Client: The target is a ferredoxin from a Candidatus Woesearchaeota archaeon: MTEHEHEAVQQPVQGQKPEHKEESAPVAGKRYKVIFERPGCIGAAACAAVAPQFWEIVSDGKADLTGAKRLQNNEIHELEIDEKDLAVMKDAAEACPVTVIHIEDKKTGKRII

The starting design is an antibody Fv: VH: QVQLTESGPGLVAPSQSLSITCTVSGFSDTDHRVHWVRQPPGKGLEWLVVILYSGRAFYNSALKSRLSISKDNSKSQVFLKMNSLQTDDTAMYYCARDVHLLYWGQGTTLTVSS VL: DIELTQSPATLSVTPGDSVSLSCRASQSIYKVLHWYQQKSHESPRLLIKYASELESGIPSRFSGSGSGTDFTLSINSVETEDFGMYFCQQQFTLSLTFGGGTKLEIK

The two are predicted to dock like this:
């Protein structure tokens, strides 16, 4: 099941201003950052098939990353996850046919995928 | 550089089970997906299965009931098992890696014969 | 499963000819279509990814085009080392499929 899932699946992103991004410094339990480049998504739905708790195909035919901050006018989705979710999220990133899902290790600053 | 090497039994009797190993070396940790593909003599390529980072697998639907795949990350090895072998399972078996199947092993031949 | 139909099955040409190989998908796969070359007794070799992106180290006489259901691999001025089998492969789904292949042979 998805964690602190933001409710409404509705995507009235048109006209909704991007959430102001505060520089967070999450330490315990939020080591990894998932970065989704939404414009490149073609709606293949492999991510939702592999990790339905994190990924859903929505009305414009593209994926949303559940619980993510939506940046750059909904073009970038970012979600912090901890170690227990890394394996399933790597599976989703590996399943993406257009390689638009990335994972960064915040502790080392290195791109995992 | 990335290298893949398949190893297997070569000759197996019908109705028996096959176990083939793919040993992978020289790759980064960012690409963990491994595929198996087979090619009967003189025929085309048939995708069999992919195993993902977590060990979760997705199989060719026509063969799913006879296939299983697993891996041992500490040995950089991926294992393909196929049950209930028949003569039409005779083929070259390849493992391949990367999103676009860029890296292929040399293949290992399986002959299923009485 | 997504079926890929390649045509022709065999194409006989003289070195220097230009040729086109067809791959048709049973449903839209966007541009997630890759092309491989396989010579006798060798493993397949990736030529083109995402319908039109030439893989590093592949000669520029190879090119790819198409999207949706219809895809083409073109070889401009075939060279003697180009003879062999050519396969298309879709990766739109996790259940990958290959086309049946086109044999490019010397006339």
């Amino acid at each position: 099941m998805t964690e602190h899932e933001h409710e409404a699946v509705q995507q009235p992103v048109q006209g909704q201003k991007p959430e102001h991004k505060e520089e967070s410094a999450p330490v315990a339990g939020k080591r990894y950052k998932v970065i989704f480049e939404r414009p490149g998504c073609i709606g293949a739905a492999a991510c939702a098939a592999v990790a339905p708790q994190f990924w859903e195909i929505v009305s414009d035919g593209k994926a949303d990353l559940t619980g993510a901050k939506r940046l750059q006018n909904n073009e970038i989705h970012e979600l912090e996850i901890d170690e227990k979710d890394l394996a399933v999220m790597k599976d989703a990133a590996e399943a993406c046919p257009v390689t638009v899902i990335h994972i960064e290790d915040k502790k080392t600053g290195k791109r995992i995928i | 550089q990335v290298q893949l090497t398949e190893s297997g039994p070569g000759l197996v009797a019908p109705s028996q089970s096959l176990s083939i190993t793919c040993t992978v070396s020289g790759f980064s940790d960012t690409d963990h997906r491994v595929h198996w593909v087979r090619q009967p003599p003189g025929k085309g390529l048939e995708w069999l299965v992919v195993i993902l980072y977590s060990g979760r697998a997705f199989y060719n639907s026509a063969l799913k009931s006879r296939l299983s795949i697993s891996k041992d990350n500490s040995k950089s090895q991926v294992f393909l098992k196929m049950n209930s072998l028949q003569t039409d399972d005779t083929a070259m078996y390849y493992c391949a890696r990367d999103v676009h199947l860029l890296y292929w092993g040399q293949g290992t031949t399986l002959t299923v014969s009485s | 499963d997504i079926e890929l139909t390649q045509s022709p099955a065999t194409l006989s040409v003289t070195p220097g000819d230009s040729v086109s190989l067809s791959c048709r998908a049973s449903q839209s796969i966007y541009k997630v279509l890759h092309w491989y070359q396989q010579k006798s007794h060798e493993s397949p070799r990736l030529l083109i990814k995402y319908a039109s992106e030439l893989e590093s180290g592949i000669p520029s006489r190879f090119s790819g085009s198409g999207s949706g259901t219809d895809f083409t691999l073109s070889i401009n001025s075939v060279e003697t080392e180009d003879f062999g089998m050519y396969f298309c492969q879709q990766q739109f789904t996790l259940s990958l499929t290959f086309g049946g292949g086109t044999k490019l042979e010397i006339k």

How does it sit?

Consultant: All structures here are computed, and each outcome reflects a prediction about the interface, with no affinity measured. Numbering is sequential along each chain. HC means heavy chain, LC means light chain, and residues with neither prefix are the target's.

The HC faces a helix bearing the acidic D91 and E94. HC R33 hydrogen-bonds to the backbone of E94, while HC L52, Y53 and S54 in CDR-H2 gather around D91. HC R56 and F58 reach V50 on another helix. The LC covers nonpolar loop residues, with LC Y30 and F92 on I42, and LC V32 and Y50 on P97. This design is our first baseline.

Client: What does HC R33H/L52N do?

Consultant: It is expected to hurt badly. The variant cannot be placed reliably, so its contacts are unknown. Histidine may fall short of E94, and asparagine offers less nonpolar surface than the leucine against D91, but the edits cannot be judged separately.

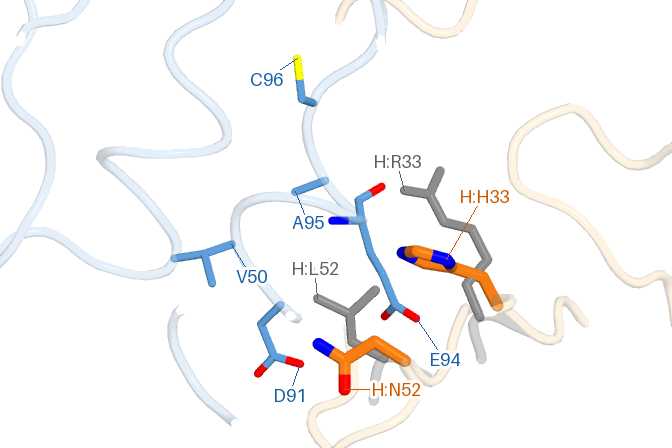
HC R33H/L52N overlaid on the earlier pose near D91 and E94, with old side chains gray, new ones orange and target residues blue. Here and below, any dashes link polar atoms that lie close in one sampled model; some don't hold up in repeat predictions, and the text doesn't count them.

Client: And HC H32R, in CDR-H1?

Consultant: The modelled interaction is essentially unchanged, so the baseline stays. Both residues hydrogen-bond to E94 through their own backbone, which probably explains why the side chain matters little.

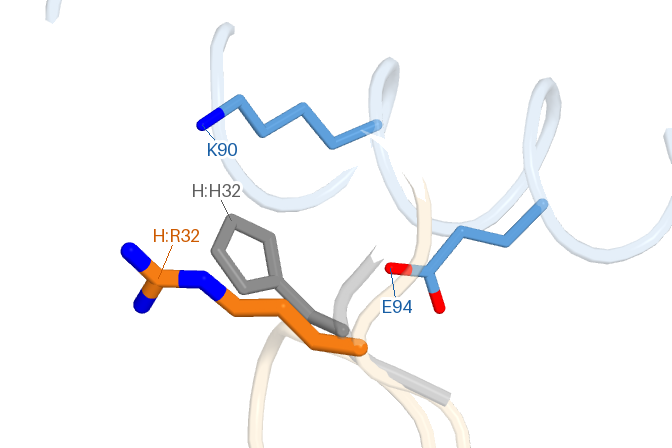
HC H32R beside K90 and E94.

Client: How about HC R33K/Y53S/R56N with LC V32N?

Consultant: The modelled interaction gets much weaker, with no dependable pose. The edits alter residues that touched E94, A87, K90, V50 and P97, too many to single out a cause from this trial.

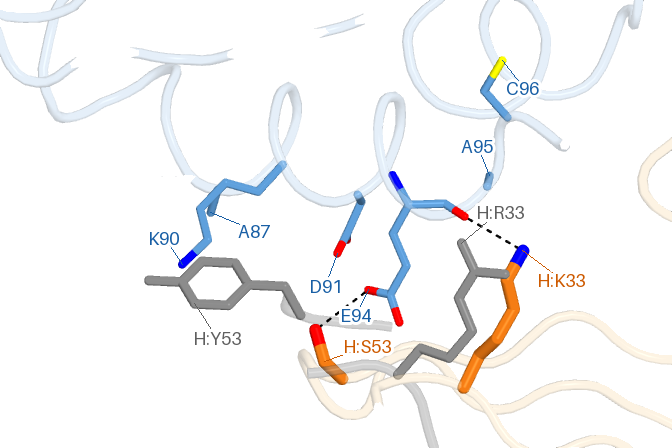
HC Y53S/R33K near A87, K90, D91 and E94.

Client: What about HC D29E/S54D with LC Y30F/Y50L?

Consultant: This set is also expected to hurt greatly, and its placement is uncertain. HC D54 would put a negative charge where serine bonded to D91, and LC L50 lacks tyrosine's hydroxyl for bonding to the P97 backbone. Either could contribute, but neither is isolated.

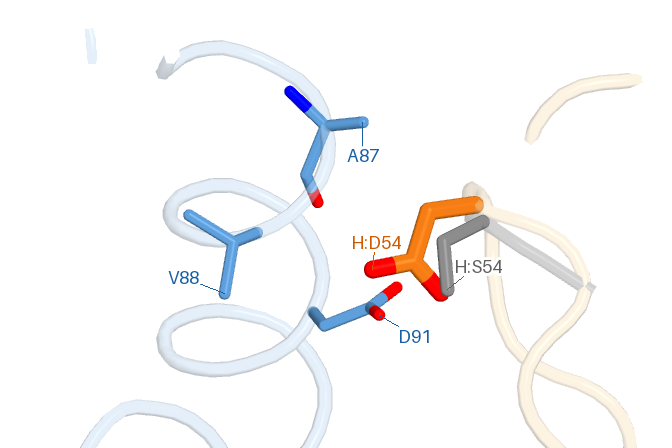
HC S54D overlaid on the earlier pose near A87, V88 and D91.

Client: And LC V32N alone?

Consultant: The modelled interaction weakens sharply, again without a trustworthy pose. This CDR-L1 valine rested on P97, and a polar amide probably suits the proline ring poorly. That edit could by itself account for the earlier result with HC R33K/Y53S/R56N.

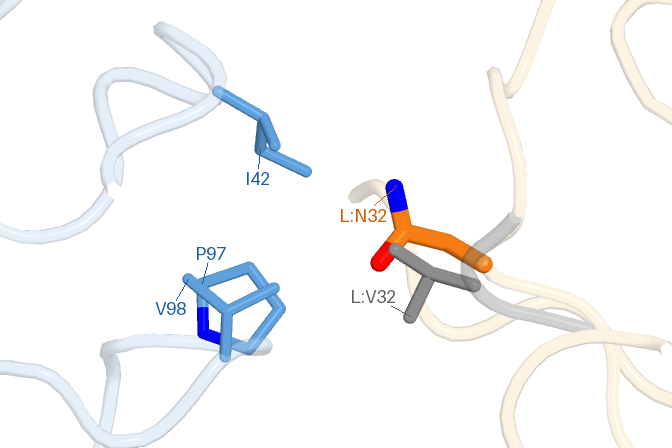
LC V32N overlaid on the earlier pose near I42, P97 and V98.

Client: What happens with HC V99L in CDR-H3?

Consultant: It is expected to help, and it enters the baseline. Valine touched T99, whereas leucine has no consistent partner on the target, so the contacts do not explain the gain.

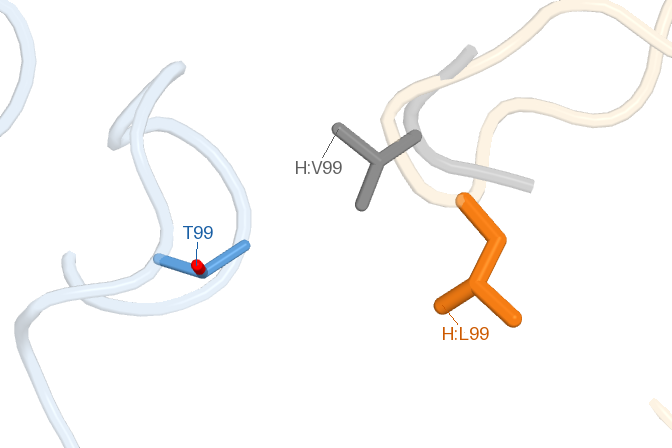
HC V99L beside the target's T99.

Client: Then HC L52Y?

Consultant: The modelled interaction gets weaker, and leucine stays. In this baseline it lies against V50 and D91. Tyrosine keeps D91 and reaches E94 and A95 but leaves V50, while LC L94 picks up A46. The added contacts evidently do not guarantee a better fit.

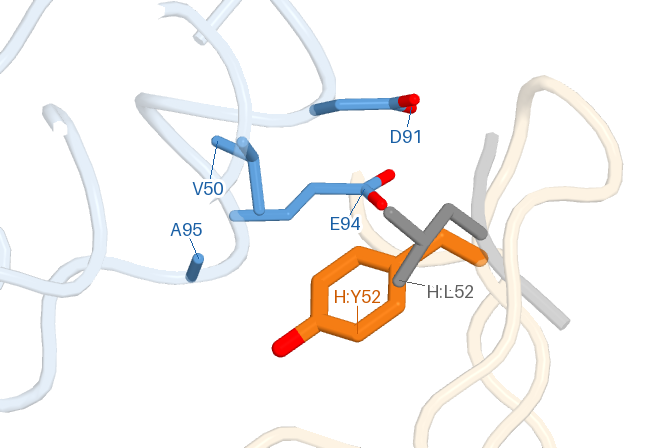
HC L52Y among V50, D91, E94 and A95.

Client: What about HC S54H?

Consultant: That is expected to hurt a great deal. Serine hydrogen-bonds to D91 through both backbone and side chain. Histidine retains the contact with A87 but loses those bonds, suggesting that its ring is too bulky to take serine's place.

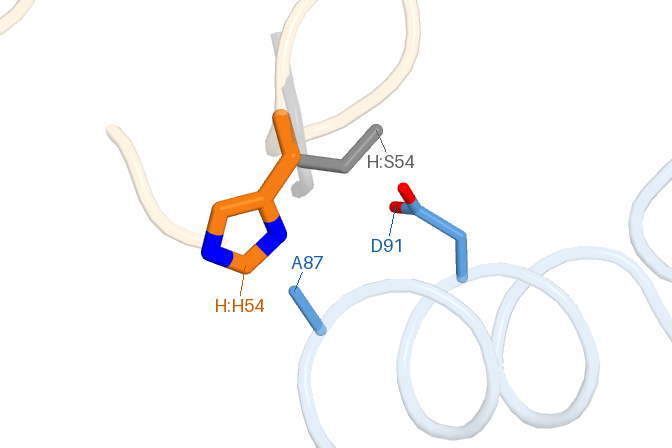
HC S54H near A87 and D91.

Client: And HC H32R/R33H/Y53R with LC Y30F?

Consultant: The modelled interaction becomes far weaker, and no pose is convincing. HC H32R made little difference earlier, so suspicion falls more on the other edits, at residues that met E94, the helix around K90, and I42.

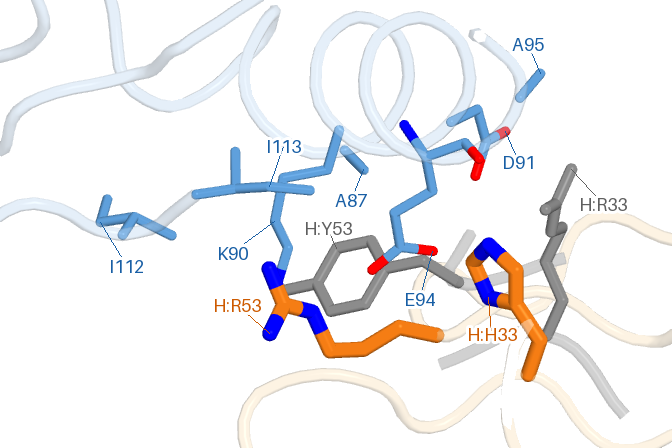
HC Y53R/R33H overlaid on the earlier pose near K90, D91 and E94.

Client: How does HC L52Y/R56K fare?

Consultant: It is expected to make little difference, and the baseline stands. Lysine keeps arginine's bond to the V50 backbone. Tyrosine now holds V50 alongside D91 and A95, while HC H100 gains E94 and LC L94 gains A46 and A49. Since HC L52Y alone scored worse, lysine appears to compensate, perhaps by leaving room for the ring.

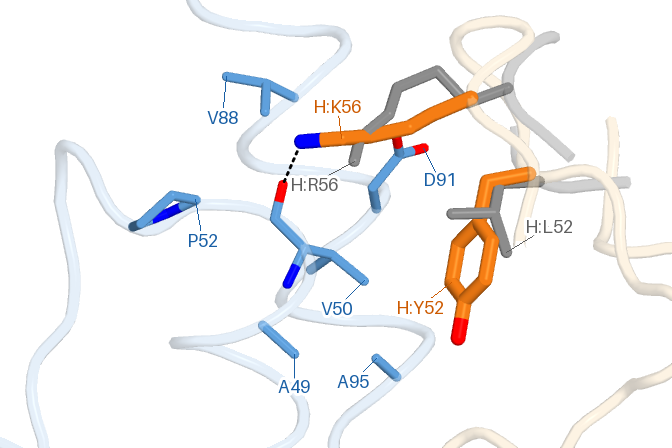
HC R56K/L52Y near A49, V50, D91 and A95.

Client: And HC L52F?

Consultant: The modelled interaction gets stronger, so this edit joins the baseline. Phenylalanine lies against D91 and A95, HC R56 reaches V88, and LC L94 meets A46. However, the ring leaves V50, and HC Y53 loses A87, K90 and its bond to D91. The comparison with HC L52Y suggests that a ring fits better here without a hydroxyl, though the contacts do not fully explain the gain.

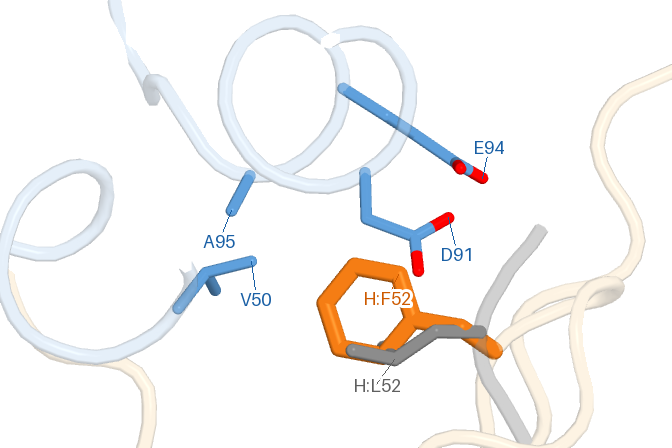
HC L52F among V50, D91, E94 and A95.

Client: What about HC R33W/D98E/L99T with LC Q91R?

Consultant: Together they are expected to help, and all are carried forward. The pose shifts. HC W33 gives up arginine's salt bridge with E94, but hydrogen-bonds to D91 and spreads over D91, E94 and A95. LC R91, replacing a glutamine that only grazed P97, bonds to the backbones of E94 and A95. Arginine is well suited to the carbonyls exposed at a helix end.

HC Y53 regains K90 and its D91 bond, and HC F52 trades A95 for V50, which HC F58 loses. HC T99 just brushes E94, and HC E98 brings a like charge near it. No single edit can take the credit.

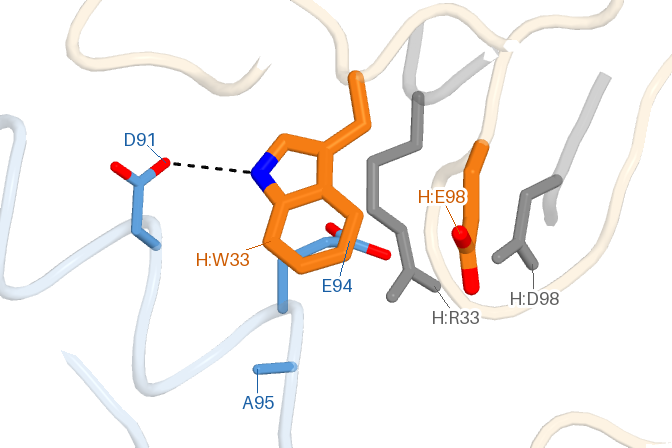
HC R33W/D98E near D91, E94 and A95.

Client: What does HC T99V do?

Consultant: It is expected to hurt, so threonine stays. Valine presses more closely on E94, while HC Y53 loses its hydrogen bond to that residue. The cost may be indirect, since both gains involving HC position 99 came with little target contact there.

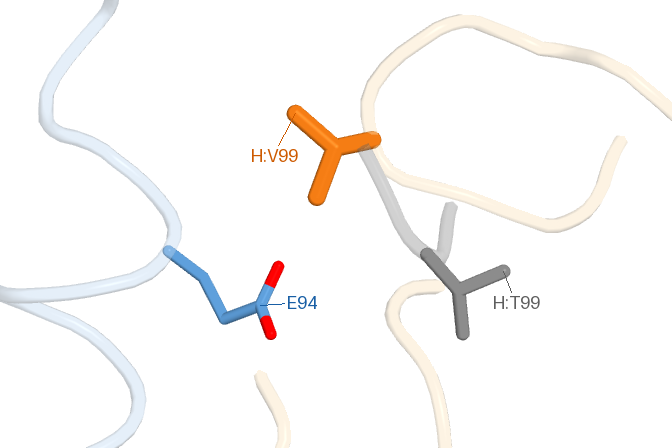
HC T99V beside E94, with the old binder overlaid on the new pose.

Client: And HC Y53Q with LC F92V?

Consultant: The modelled interaction gets much weaker. Glutamine keeps K90 and the backbone bond to D91 and touches A87, but loses tyrosine's packing against D91 and E94 and its bond to E94. In CDR-L3, valine meets P97 instead of I42 and A44, and LC L94 leaves A95. Either lost ring could matter.

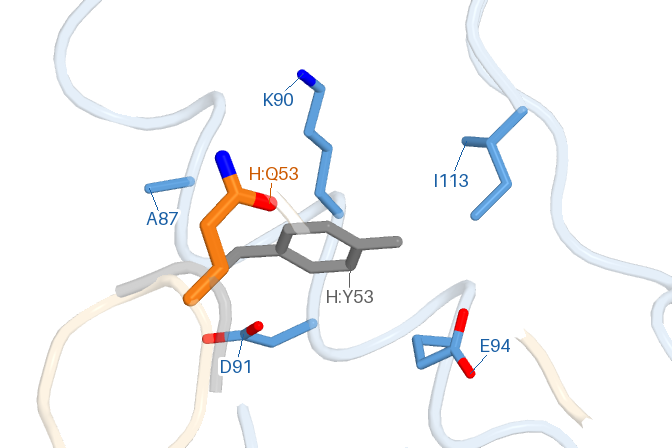
HC Y53Q near A87, K90, D91 and E94.

Client: How about HC F52L with LC V32I?

Consultant: This pair is expected to help, and the baseline takes both. HC L52 still touches V50 and D91, and LC I32 still sits on P97. HC F58 recovers V50, while HC R56 moves its bond from the backbone of V50 to that of A49. Isoleucine may cover the proline better, or leucine may suit the shifted pose, but the trial cannot separate them.

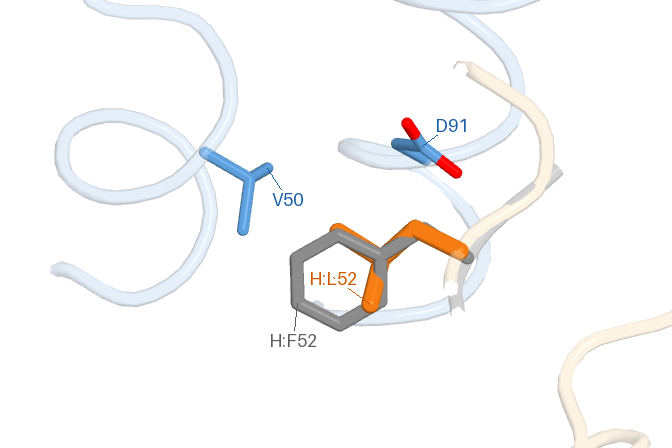
HC F52L beside V50 and D91.

Client: What about HC Y53P?

Consultant: A far weaker modelled interaction results. Tyrosine spanned A87, K90, D91 and E94, whereas proline hardly reaches D91 and has no backbone NH to donate to it. HC W33 and the backbone of HC S54 also lose their bonds to D91, so the disruption seems to spread.

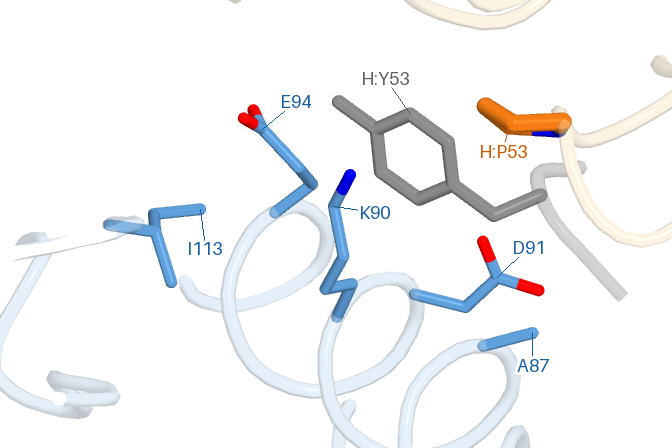
HC Y53P near A87, K90, D91 and E94.

Client: And LC F92Y?

Consultant: It is expected neither to help nor to hurt, and phenylalanine stays. Both rings cover I42 and A44, so the hydroxyl seems merely tolerated. HC R56 adds a bond to the V50 backbone without evident benefit.

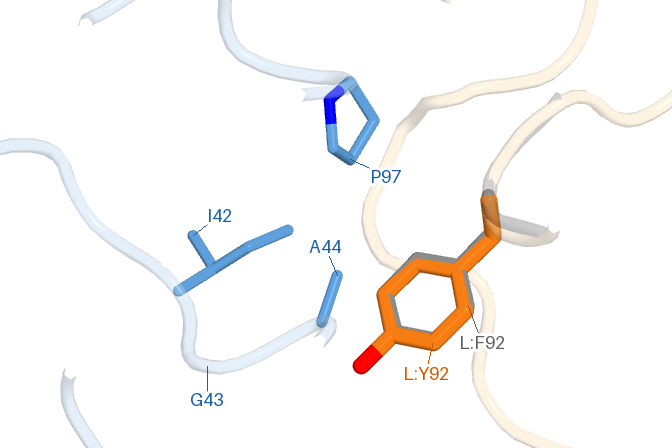
LC F92Y near I42, A44 and P97.

Client: What does HC Y53Q do alone?

Consultant: It is expected to hurt severely. Glutamine retains K90 and the backbone bond to D91, and bonds to the A87 backbone. HC D31 even gains a salt bridge with K90, and HC H100 a bond to E94. These apparently cannot replace tyrosine's broad coverage of the helix and its own bond to E94.

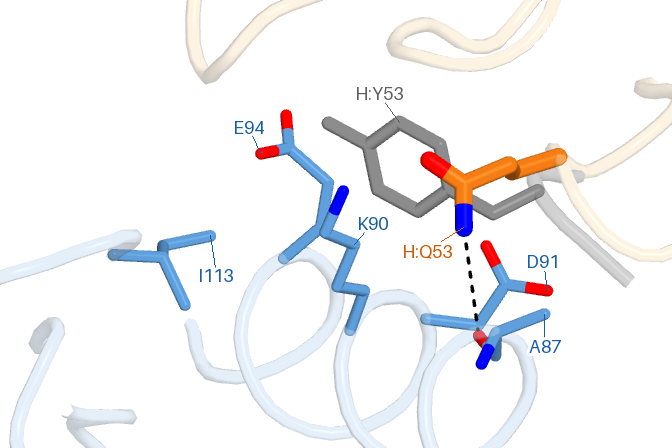
HC Y53Q alone near A87, K90, D91 and E94.

Client: Which design comes out best overall?

Consultant: The baseline carrying HC R33W/D98E/V99T and LC V32I/Q91R, with leucine restored at HC position 52. Its modelled interaction is much stronger than the starting design's, and its interface is predicted with confidence.

Its sequence is: VH: QVQLTESGPGLVAPSQSLSITCTVSGFSDTDHWVHWVRQPPGKGLEWLVVILYSGRAFYNSALKSRLSISKDNSKSQVFLKMNSLQTDDTAMYYCARETHLLYWGQGTTLTVSS VL: DIELTQSPATLSVTPGDSVSLSCRASQSIYKILHWYQQKSHESPRLLIKYASELESGIPSRFSGSGSGTDFTLSINSVETEDFGMYFCQQRFTLSLTFGGGTKLEIK

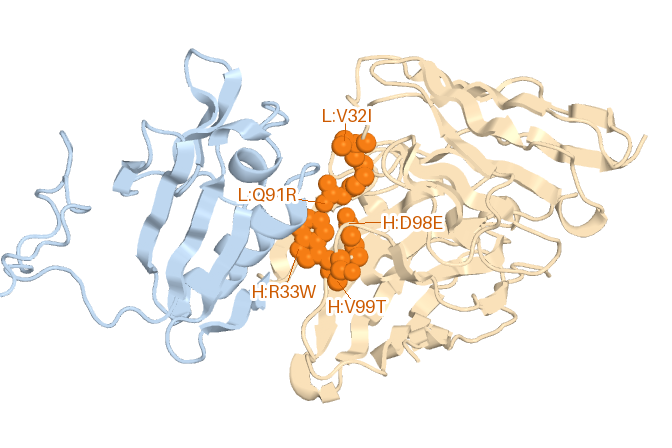
The final complex, with the target pale blue, the binder pale orange and side chains that differ from the start as orange spheres.

Client: So what does this target want from a binder?

Consultant: The predictions favor covering the helix from A87 to A95 with aromatic side chains that also hydrogen-bond to D91 and E94. HC Y53 has the clearest support, with the small HC S54 bonding to D91 beside it. HC W33 and LC R91 suit this helix too, though they arrived together with other edits, and HC H100 adds bonds to E94.

Around that core, they favor nonpolar side chains: leucine or phenylalanine at HC 52, depending on context, HC F58 against V50, valine or isoleucine at LC 32 over P97, and an aromatic at LC 92 over I42 and A44. Threonine is preferred to valine at HC 99.

They argue against glutamine or proline at HC 53, histidine at HC 54 and asparagine at LC 32. Extra contacts elsewhere do not appear to make up for losing the tyrosine across the helix.